The target is DNA-directed RNA polymerase subunit omega from Lactobacillales.

Target sequence (residues cited without a prefix): MLLEPSLDRLMDRIDSQYSLVMLAAKRAHQLDEAEDLADERLLDHYKSERNIGKALEEIESGDLVIDSSKLKGE

Starting antibody Fv (heavy chain H: and light chain L:, each numbered sequentially): VH: EVQLVQSGAEVKKPGSSVKVSCKASGGSFSRHVYSWVRQAPGQGLEWMGAILPSIDATNYAQKFQGRVTITADESTSTAYMELSSLRSEDTAVYYCARLPNRRNKDTYWGQGTLVTVSS VL: NFMLTQPHSVSESPGKTVTISCTRSSGSIGSNYVQWYQQRPGSAPTTVIYENNKRASGVPDRFSGSIDSSSNSASLTISGLKTEDEADYYCQSADLSSAVMIFGGGTKLTVL

Predicted complex (target, then binder):
Amino acid sequence: MLLEPSLDRLMDRIDSQYSLVMLAAKRAHQLDEAEDLADERLLDHYKSERNIGKALEEIESGDLVIDSSKLKGE
Amino acid sequence: EVQLVQSGAEVKKPGSSVKVSCKASGGSFSRHVYSWVRQAPGQGLEWMGAILPSIDATNYAQKFQGRVTITADESTSTAYMELSSLRSEDTAVYYCARLPNRRNKDTYWGQGTLVTVSS
Amino acid sequence: NFMLTQPHSVSESPGKTVTISCTRSSGSIGSNYVQWYQQRPGSAPTTVIYENNKRASGVPDRFSGSIDSSSNSASLTISGLKTEDEADYYCQSADLSSAVMIFGGGTKLTVL
Repeated sequence: MLLEPSLDRLMDRIDSQYSLVMLAAKRAHQLDEAEDLADERLLDHYKSERNIGKALEEIESGDLVIDSSKLKGE
Repeated sequence: EVQLVQSGAEVKKPGSSVKVSCKASGGSFSRHVYSWVRQAPGQGLEWMGAILPSIDATNYAQKFQGRVTITADESTSTAYMELSSLRSEDTAVYYCARLPNRRNKDTYWGQGTLVTVSS
Repeated sequence: NFMLTQPHSVSESPGKTVTISCTRSSGSIGSNYVQWYQQRPGSAPTTVIYENNKRASGVPDRFSGSIDSSSNSASLTISGLKTEDEADYYCQSADLSSAVMIFGGGTKLTVL
């Protein structure tokens, strides 16, 4: 069984559960469309076999982000 | 005060398309997820899809994949939902909602747009 | 995708307490946050509970939310029922594995 990131760890990285869903889906789609996954990887190793899980791991690690600068000044 | 104002009611024929607008005012726009939810007469809430304008990310419920297109125009702070190939079962009230983020914890709903599909 | 199952209707007298259940069919209820929405006839929904148990702005403290891992469910509890609480109530969560939002079927609360 592959470890999936917990909601608590993911929410430390991203500003809402909704943004989490949208970012993860967009990233998974990019990985689905890649002809060579090695060119698109943000991590050296993934625990998940599915692209949605790989996207969540990239968010948890901090390698996949949304620019958060406007959150402070909004 | 944050407000979401939707376009007016529409009557459409089967096979046509409808595009509903949702204008946000009084708050931030691009860093919130905007969700589209419909409700057929006497029925529950049904999620259709959403957009996060800041990264131009969209996602749709499988039921509507291929028929729904959700877009956003940051210059006018307006989200749009277009549903094509309309059928009578698409008759519903269509809502937009601005979902919370870390700084803005409230959900705001538009007033709803009745779309009636009749032959 | 999972389903969120709610009772179709519940009823109770003014001043009493009612609990509306929301049971998740597969995967853990704790995998994402649960929201609760109130919808009065002819009106758009409004949020009463977000992130499992937090009250939205302006919502009275007689509204409370909880989750229970053993029954794999969420609950909305309304104490001190008032006639103004008569509405439809929907639970909602997200399915991260398919990146969709899931609504429960809704519960009609009648205050007798």

All structures and outcomes here are computed predictions, and none has been checked by experiment.

## Variant 1: CDR-H2 and CDR-H3

H:S54D + H:R103L ranks about level with the starting design, which is retained. H:Ser54 only grazes Ile66, and the aspartate adds equally faint contacts with Lys70 and Leu71. H:Arg103 brushes Lys72, whereas leucine finds no steady partner. Both positions appear peripheral.

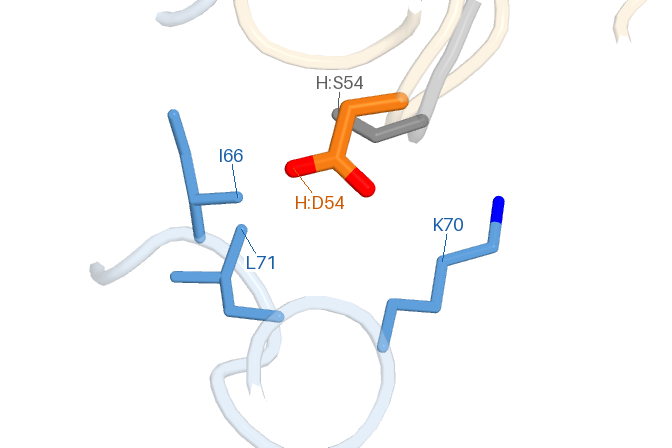
H:S54D beside Ile66, Lys70 and Leu71, with the old side chain gray, the new one orange and target residues blue. Each close-up shows one of several predicted models, with close polar atoms joined by dashes; only those that persist from model to model count as bonds in the text.

## Variant 2: CDR-H1, CDR-H3 and CDR-L3

H:R31H + H:N101P + L:L96D is predicted to bind worse than the start. Originally, H:Arg31 rests against Leu71 and Glu74, H:Asn101 skims Asp15 and Ser16, and L:Leu96 covers Val21. The variant cannot be placed reliably, so its contacts are unknown. A carboxylate beside nonpolar Val21 is a plausible liability, although the other edits may contribute.

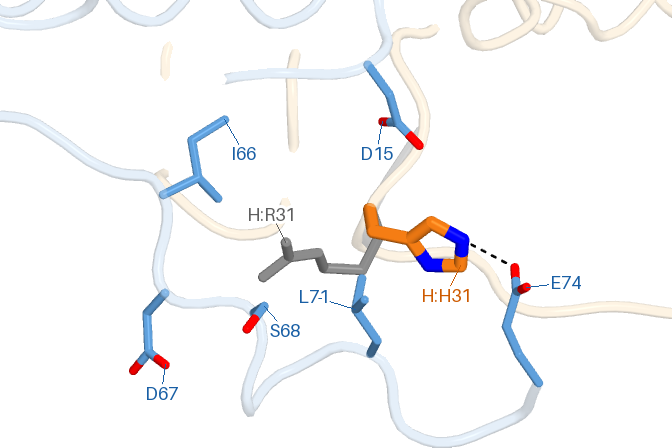
H:R31H with nearby target residues, including Ile66, Leu71 and Glu74.

## Variant 3: Aliphatic side chains in CDR-L3

L:A94L + L:L96I ranks higher and becomes the best design so far. Where L:Ala94 hardly reaches Val21, leucine fits against Gln17, Tyr18 and Val21. L:Ile96 keeps its predecessor's contact with Val21 and adds Leu56, while L:Met101 slips off Tyr18. Fuller burial of this largely nonpolar helical surface probably explains the gain, though the share of each edit is unknown.

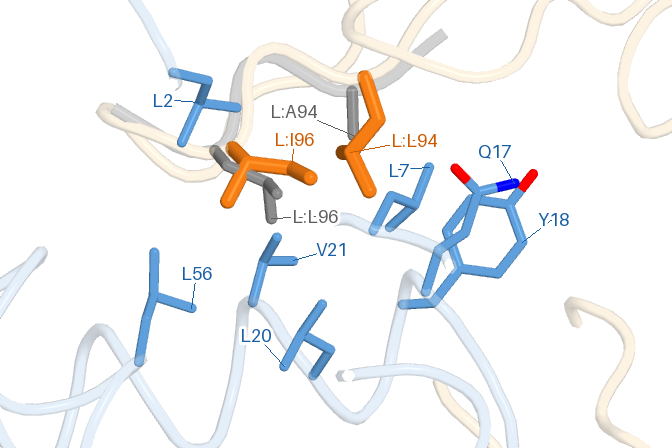
L:A94L and L:L96I among target residues including Gln17, Tyr18, Val21 and Leu56.

## Variant 4: Two rings and a leucine

With H:L52Y + H:N101L + L:L94F, the design ranks lower than variant 3. H:Tyr52 preserves leucine's contacts with Ser19 and Met22, hydrogen-bonds to Ser19 and reaches Ile66. L:Phe94 meets the same residues as L:Leu94. H:Leu101, however, gives up asparagine's contact with Asp15, and neighboring H:Arg102 loses its hydrogen bonds to the backbone of Met11 and Ile14. H:Ala57 also leaves Met22. These losses seem to outweigh the added contacts.

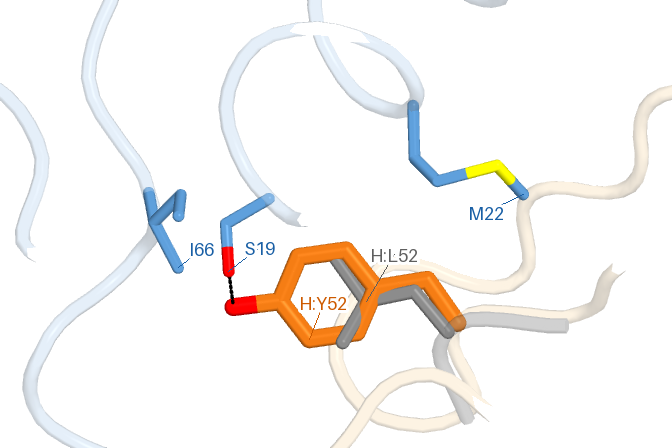
H:L52Y beside Ser19, Met22 and Ile66.

## Variant 5: Moving a charge in CDR-H3

H:N101R + H:R103N is predicted to bind better and replaces variant 3 as the best design so far. H:Asn101 simply lies against Asp15, whereas arginine forms a salt bridge with it and extends to Ser16. H:Pro100 also gains a backbone hydrogen bond to Ser16. Neither H:Arg103 nor H:Asn103 holds a steady contact, so charge pairing with this target loop is the likelier cause.

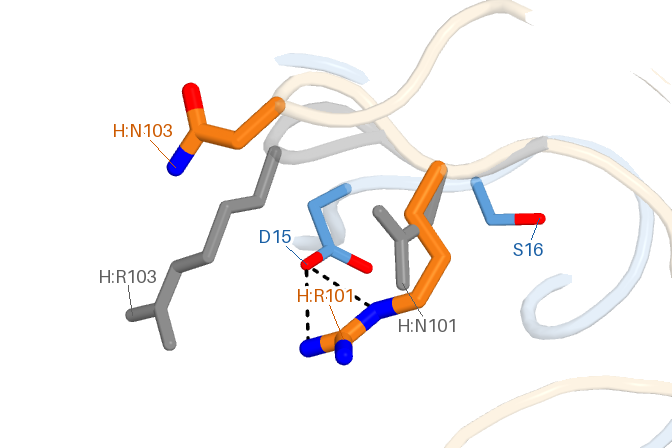
H:N101R and H:R103N with Asp15 and Ser16.

## Variant 6: CDR-H2 and CDR-L1

H:S54I + L:G30S leaves the ranking essentially unchanged, and variant 5 stands. H:Ile54 leans on Ile66, where serine had no lasting contact, and neither L:Gly30 nor L:Ser30 engages the target. An extra nonpolar contact at the rim apparently counts for little.

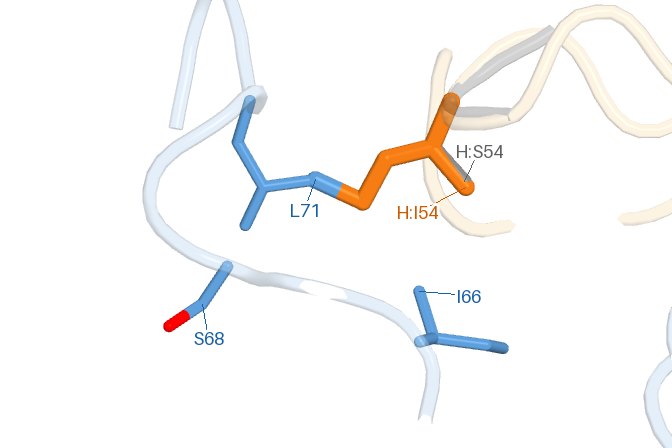
H:S54I near Ile66, Ser68 and Leu71.

## Variant 7: CDR-H2 and the tip of CDR-L3

H:S54I + L:S98D + L:A99V also ranks alongside variant 5 and is not kept. L:Asp98 forms a salt bridge with Arg50 where serine had no partner, and L:Val99 adds Ala25 to alanine's contact with Val21. H:Ile54 only skims Ile66, Asp67 and Lys72. The contacts do not explain the lack of gain, though a salt bridge can cost as much in lost hydration as it returns.

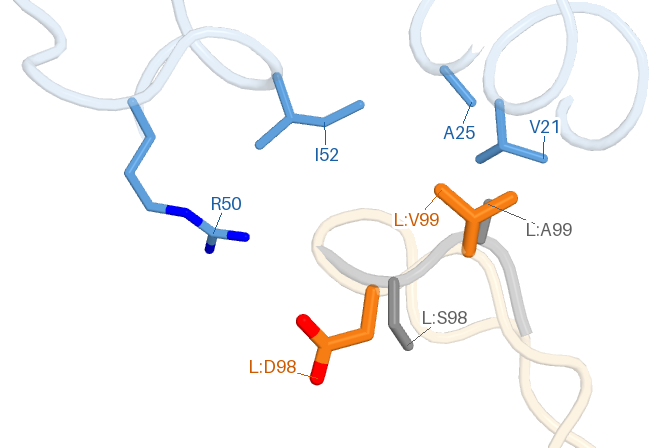
L:S98D and L:A99V with Val21, Ala25, Arg50 and Ile52.

## Variant 8: Methionine and tryptophan

H:I51M + H:L99W is predicted to bind worse than variant 5. H:Met51, like the isoleucine before it, scarcely meets Met22. H:Trp99 sits against Tyr18 as leucine did, acquiring no new partner, while L:Ala99 loses Val21. The bulky indole may fit less comfortably beside Tyr18, but the contacts offer little explanation.

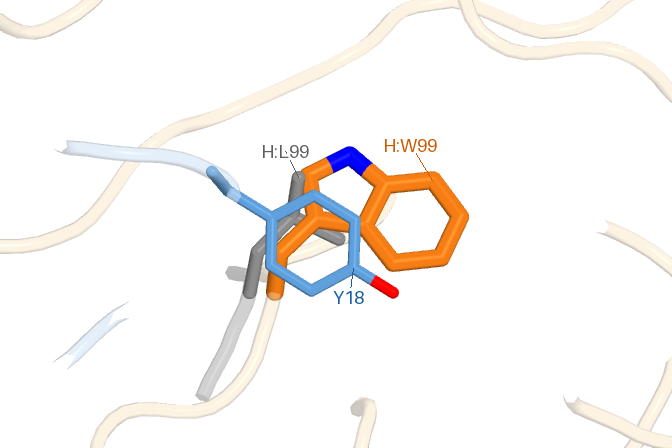
H:L99W beside Tyr18.

## Variant 9: CDR-H2 and the base of CDR-L3

H:S54I + H:T58A + L:M101F ranks higher than variant 5, and all three edits pass into the best design so far. L:Phe101 takes over methionine's contact with Tyr18. H:Ile54 grazes Ile66 and Lys72, H:Ala58 stays as marginal to Met22 as threonine was, and L:Ala99 loses Val21.

Since H:S54I brought no gain in earlier combinations, a better fit between the aromatic rings of L:Phe101 and Tyr18 is a reasonable inference. No variant isolates it, however.

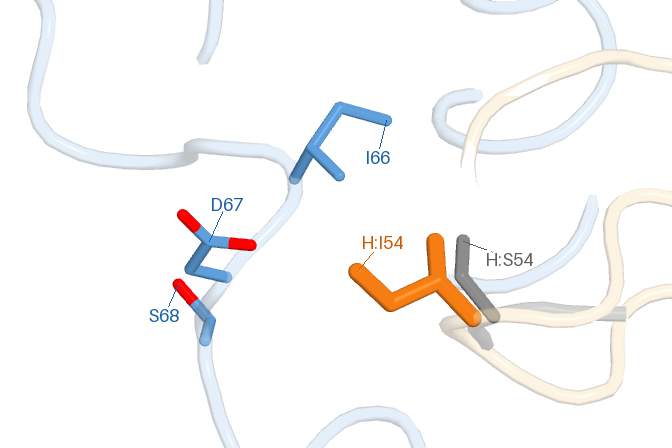
H:S54I near Ile66, Asp67 and Ser68.

## Variant 10: Three aromatic side chains

H:V33Y + H:L52W + L:S31W ranks far lower than variant 9. H:Val33 spans Tyr18 and Met22; tyrosine keeps Tyr18 but trades Met22 for hydrogen bonds to Ser16 and Ser19. H:Trp52 adds Ile66, and L:Trp31 reaches Leu2.

Meanwhile, CDR-H3 loses the H:Pro100 hydrogen bond to Ser16, the packing of H:Arg101 against Asp15 and the H:Arg102 bond to the Met11 backbone. As in variant 4, larger rings may win local contacts while displacing more valuable ones.

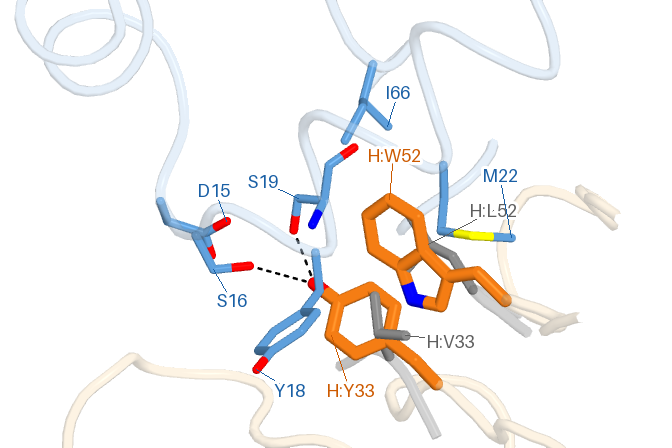
H:V33Y and H:L52W among target residues including Ser16, Tyr18, Ser19 and Met22.

## Variant 11: CDR-H1 and CDR-L3

Predicted binding is much worse for H:V33I + L:I96S, and variant 9 remains the best design so far. There, H:Val33 fits against Tyr18 and Met22, and L:Ile96 bridges Val21 and Leu56. No dependable pose emerges after the edits. Serine would remove most of that nonpolar bridge, and even one added carbon at H:Val33 might crowd the helix.

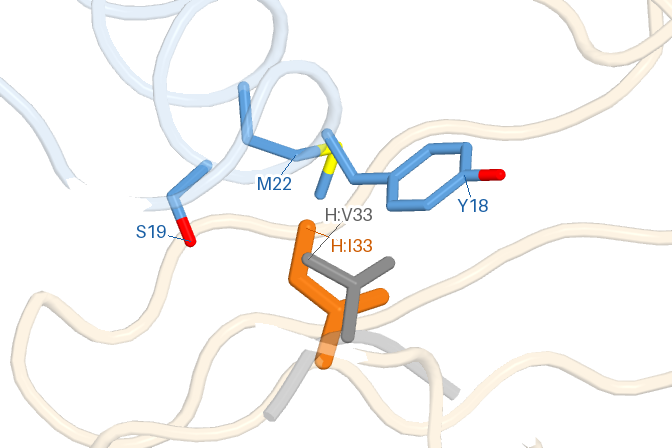
H:V33I with Tyr18, Ser19 and Met22.

## Variant 12: CDR-H1, CDR-H2 and CDR-L3

H:R31W + H:A50I + L:L94K ranks far below variant 9. Beforehand, H:Arg31 only brushes Ser19, H:Ala50 abuts Met22, and L:Leu94 covers Gln17, Tyr18 and Val21. The new binding geometry is uncertain. Isoleucine may need more room than Met22 allows, and lysine would bring a charge into a mostly nonpolar patch.

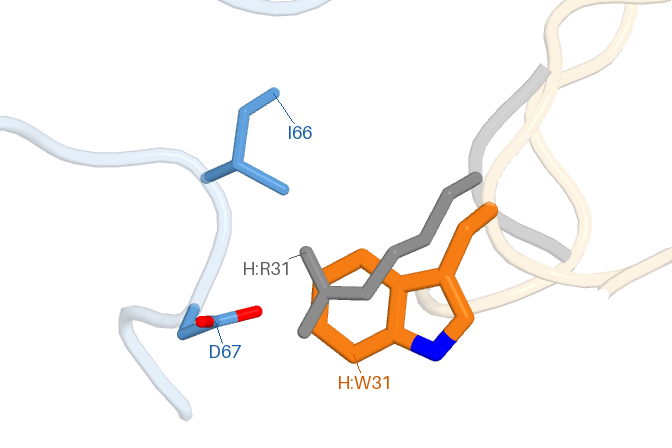
H:R31W near Ile66 and Asp67, with the variant laid onto the earlier design's pose.

## Variant 13: Position 33 in both chains

H:V33K + L:Y33N is predicted to bind far worse than variant 9. With no trustworthy pose, only the old contacts guide interpretation. Lysine would put a long, charged side chain where H:Val33 meets Tyr18 and Met22. Asparagine is probably too small to replace the L:Tyr33 ring across Leu7, Met11 and Gln17. Either edit could account for the decline.

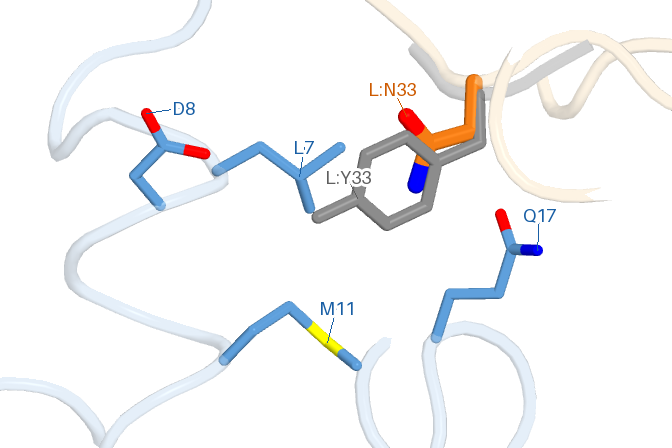
L:Y33N with Leu7, Asp8, Met11 and Gln17, with the variant superimposed on the earlier design's pose.

## Variant 14: Threonine and aspartate

The pair H:L52T + L:I96D ranks much lower than variant 9, and its position on the target is unresolved. Threonine shortens the side chain that lay against Ser19 and Met22, while aspartate replaces the one covering Val21 and Leu56. Together with variant 2, this suggests that the Val21 patch accepts a carboxylate poorly, although neither variant tests that alone.

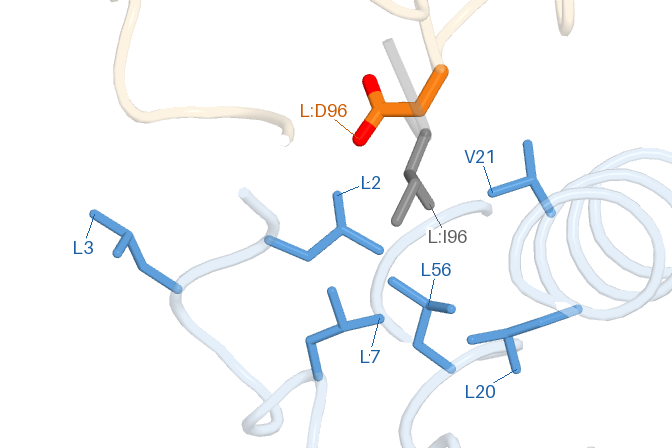
L:I96D among target residues including Leu20, Val21 and Leu56.

## Variant 15: CDR-H1 and CDR-H2

For H:R31Y + H:L52G + H:D56Y, predicted binding is far worse than for variant 9. H:Tyr31 gains Leu71 and Glu74, but H:Gly52 retains only a trace of leucine's contact with Met22, and H:Ala50 and H:Ala57 lose that methionine too. H:Tyr56 lacks the backbone hydrogen bond that aspartate made to Lys26, and H:Arg102 releases Ile14. New contacts at the edge apparently cannot compensate for uncovering Met22 and losing these bonds.

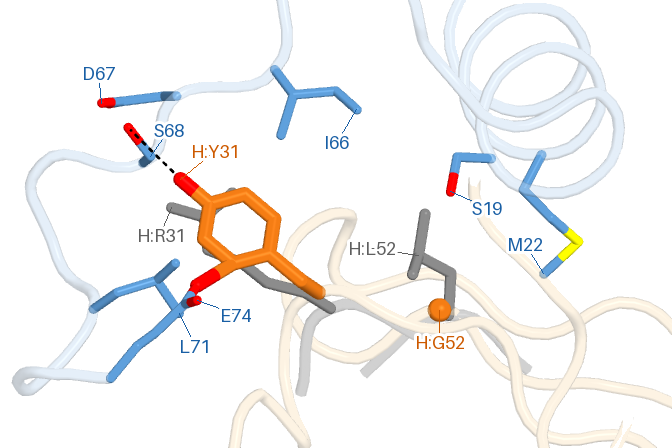
H:R31Y and H:L52G with target residues including Ser19, Met22, Leu71 and Glu74.

## Variant 16: Two leucines and a serine

H:I55L + H:R102L + L:I96S ranks far lower than variant 9. H:Leu55 behaves much like isoleucine, keeping Leu23 and the backbone bond to Lys26 while exchanging Leu71 for Ile66. H:Leu102 keeps the main-chain bond with Asp15 but cannot donate arginine's side-chain hydrogen bonds to the backbone of Met11 and Ile14. L:Ser96 loses Leu56 and hardly reaches Val21. Both the polar and the nonpolar losses probably matter.

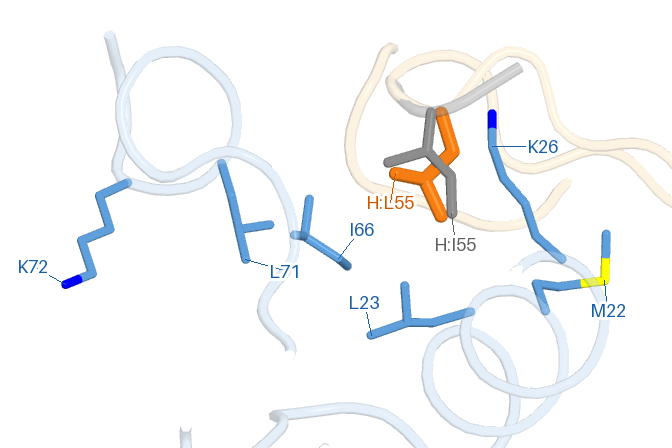
H:I55L among target residues including Leu23, Lys26, Ile66 and Leu71.

## Variant 17: CDR-H3, CDR-L1 and CDR-L3

H:P100M + L:G27D + L:S97Y is predicted to bind about as well as variant 9 and is not adopted. L:Tyr97 settles against Arg50, Ile52 and Leu56, a surface that serine only skirted, while L:Asp27 remains out of contact. H:Met100 keeps the backbone bond to Ser16 but loses Tyr18. H:Arg102 now rests against Met11 without its hydrogen bonds to Met11 and Ile14. Gains and losses plausibly cancel.

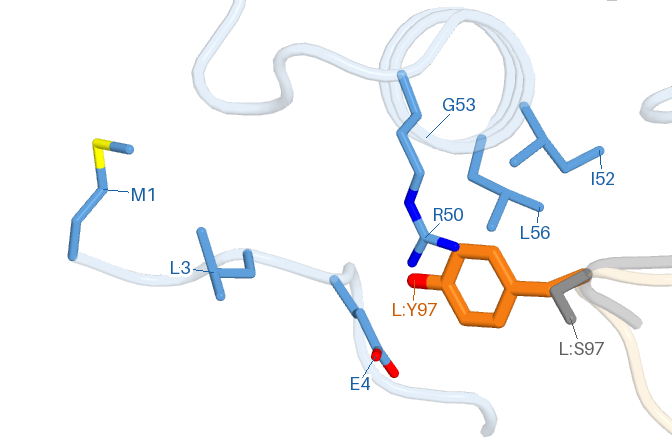
L:S97Y with target residues including Arg50, Ile52 and Leu56.

## The resulting design

Variant 9 is the best overall and ranks far higher than the start. It carries H:S54I + H:T58A + H:N101R + H:R103N + L:A94L + L:L96I + L:M101F.

Final sequence: VH: EVQLVQSGAEVKKPGSSVKVSCKASGGSFSRHVYSWVRQAPGQGLEWMGAILPIIDAANYAQKFQGRVTITADESTSTAYMELSSLRSEDTAVYYCARLPRRNNKDTYWGQGTLVTVSS VL: NFMLTQPHSVSESPGKTVTISCTRSSGSIGSNYVQWYQQRPGSAPTTVIYENNKRASGVPDRFSGSIDSSSNSASLTISGLKTEDEADYYCQSLDISSAVFIFGGGTKLTVL

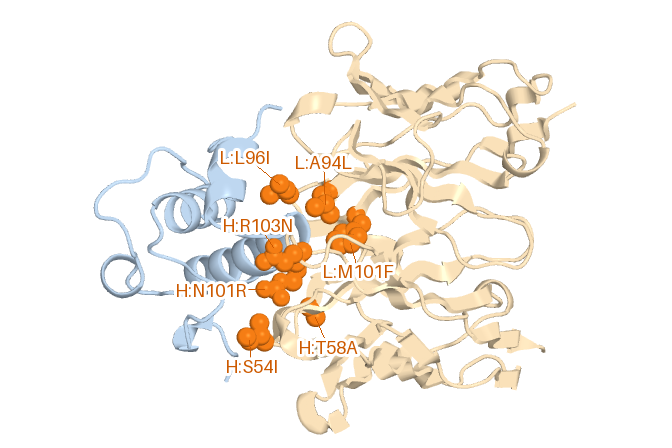
The final complex, with the target pale blue, the binder pale orange and side chains that differ from the start as orange spheres.

## What this target wants from a binder

The predictions favor a close nonpolar fit along the helix bearing Tyr18, Val21 and Met22. Tyr18 is surrounded by H:Val33, H:Leu99, H:Pro100, L:Leu94 and L:Phe101, with L:Gln35 hydrogen-bonding to it and to Gln17. Val21 suits the branched aliphatic pair L:Leu94 and L:Ile96. Met22 suits small or medium side chains: H:Val33, H:Ala50, H:Leu52, H:Ala57 and H:Asn59. On the flanks, the L:Tyr33 ring covers Leu7 and Met11, and H:Ile55 covers Leu23.

The favored polar contacts center on the target loop around Asp15. H:Arg101 supplies the countercharge, H:Arg102 bonds to the backbone of Met11, Ile14 and Asp15, and the H:Pro100 backbone holds Ser16. Farther along, the backbones of H:Ile55 and H:Asp56 hold Lys26.

Because every variant combines edits, preferences at single positions remain inferences. The predictions argue against polar or charged replacements for L:Leu94 and L:Ile96, anything larger at H:Val33, and either shrinking H:Leu52 or making it aromatic. Added contacts at the rim offer little, especially when they come at the expense of the enclosure of Met22 or the hydrogen bonds of CDR-H3.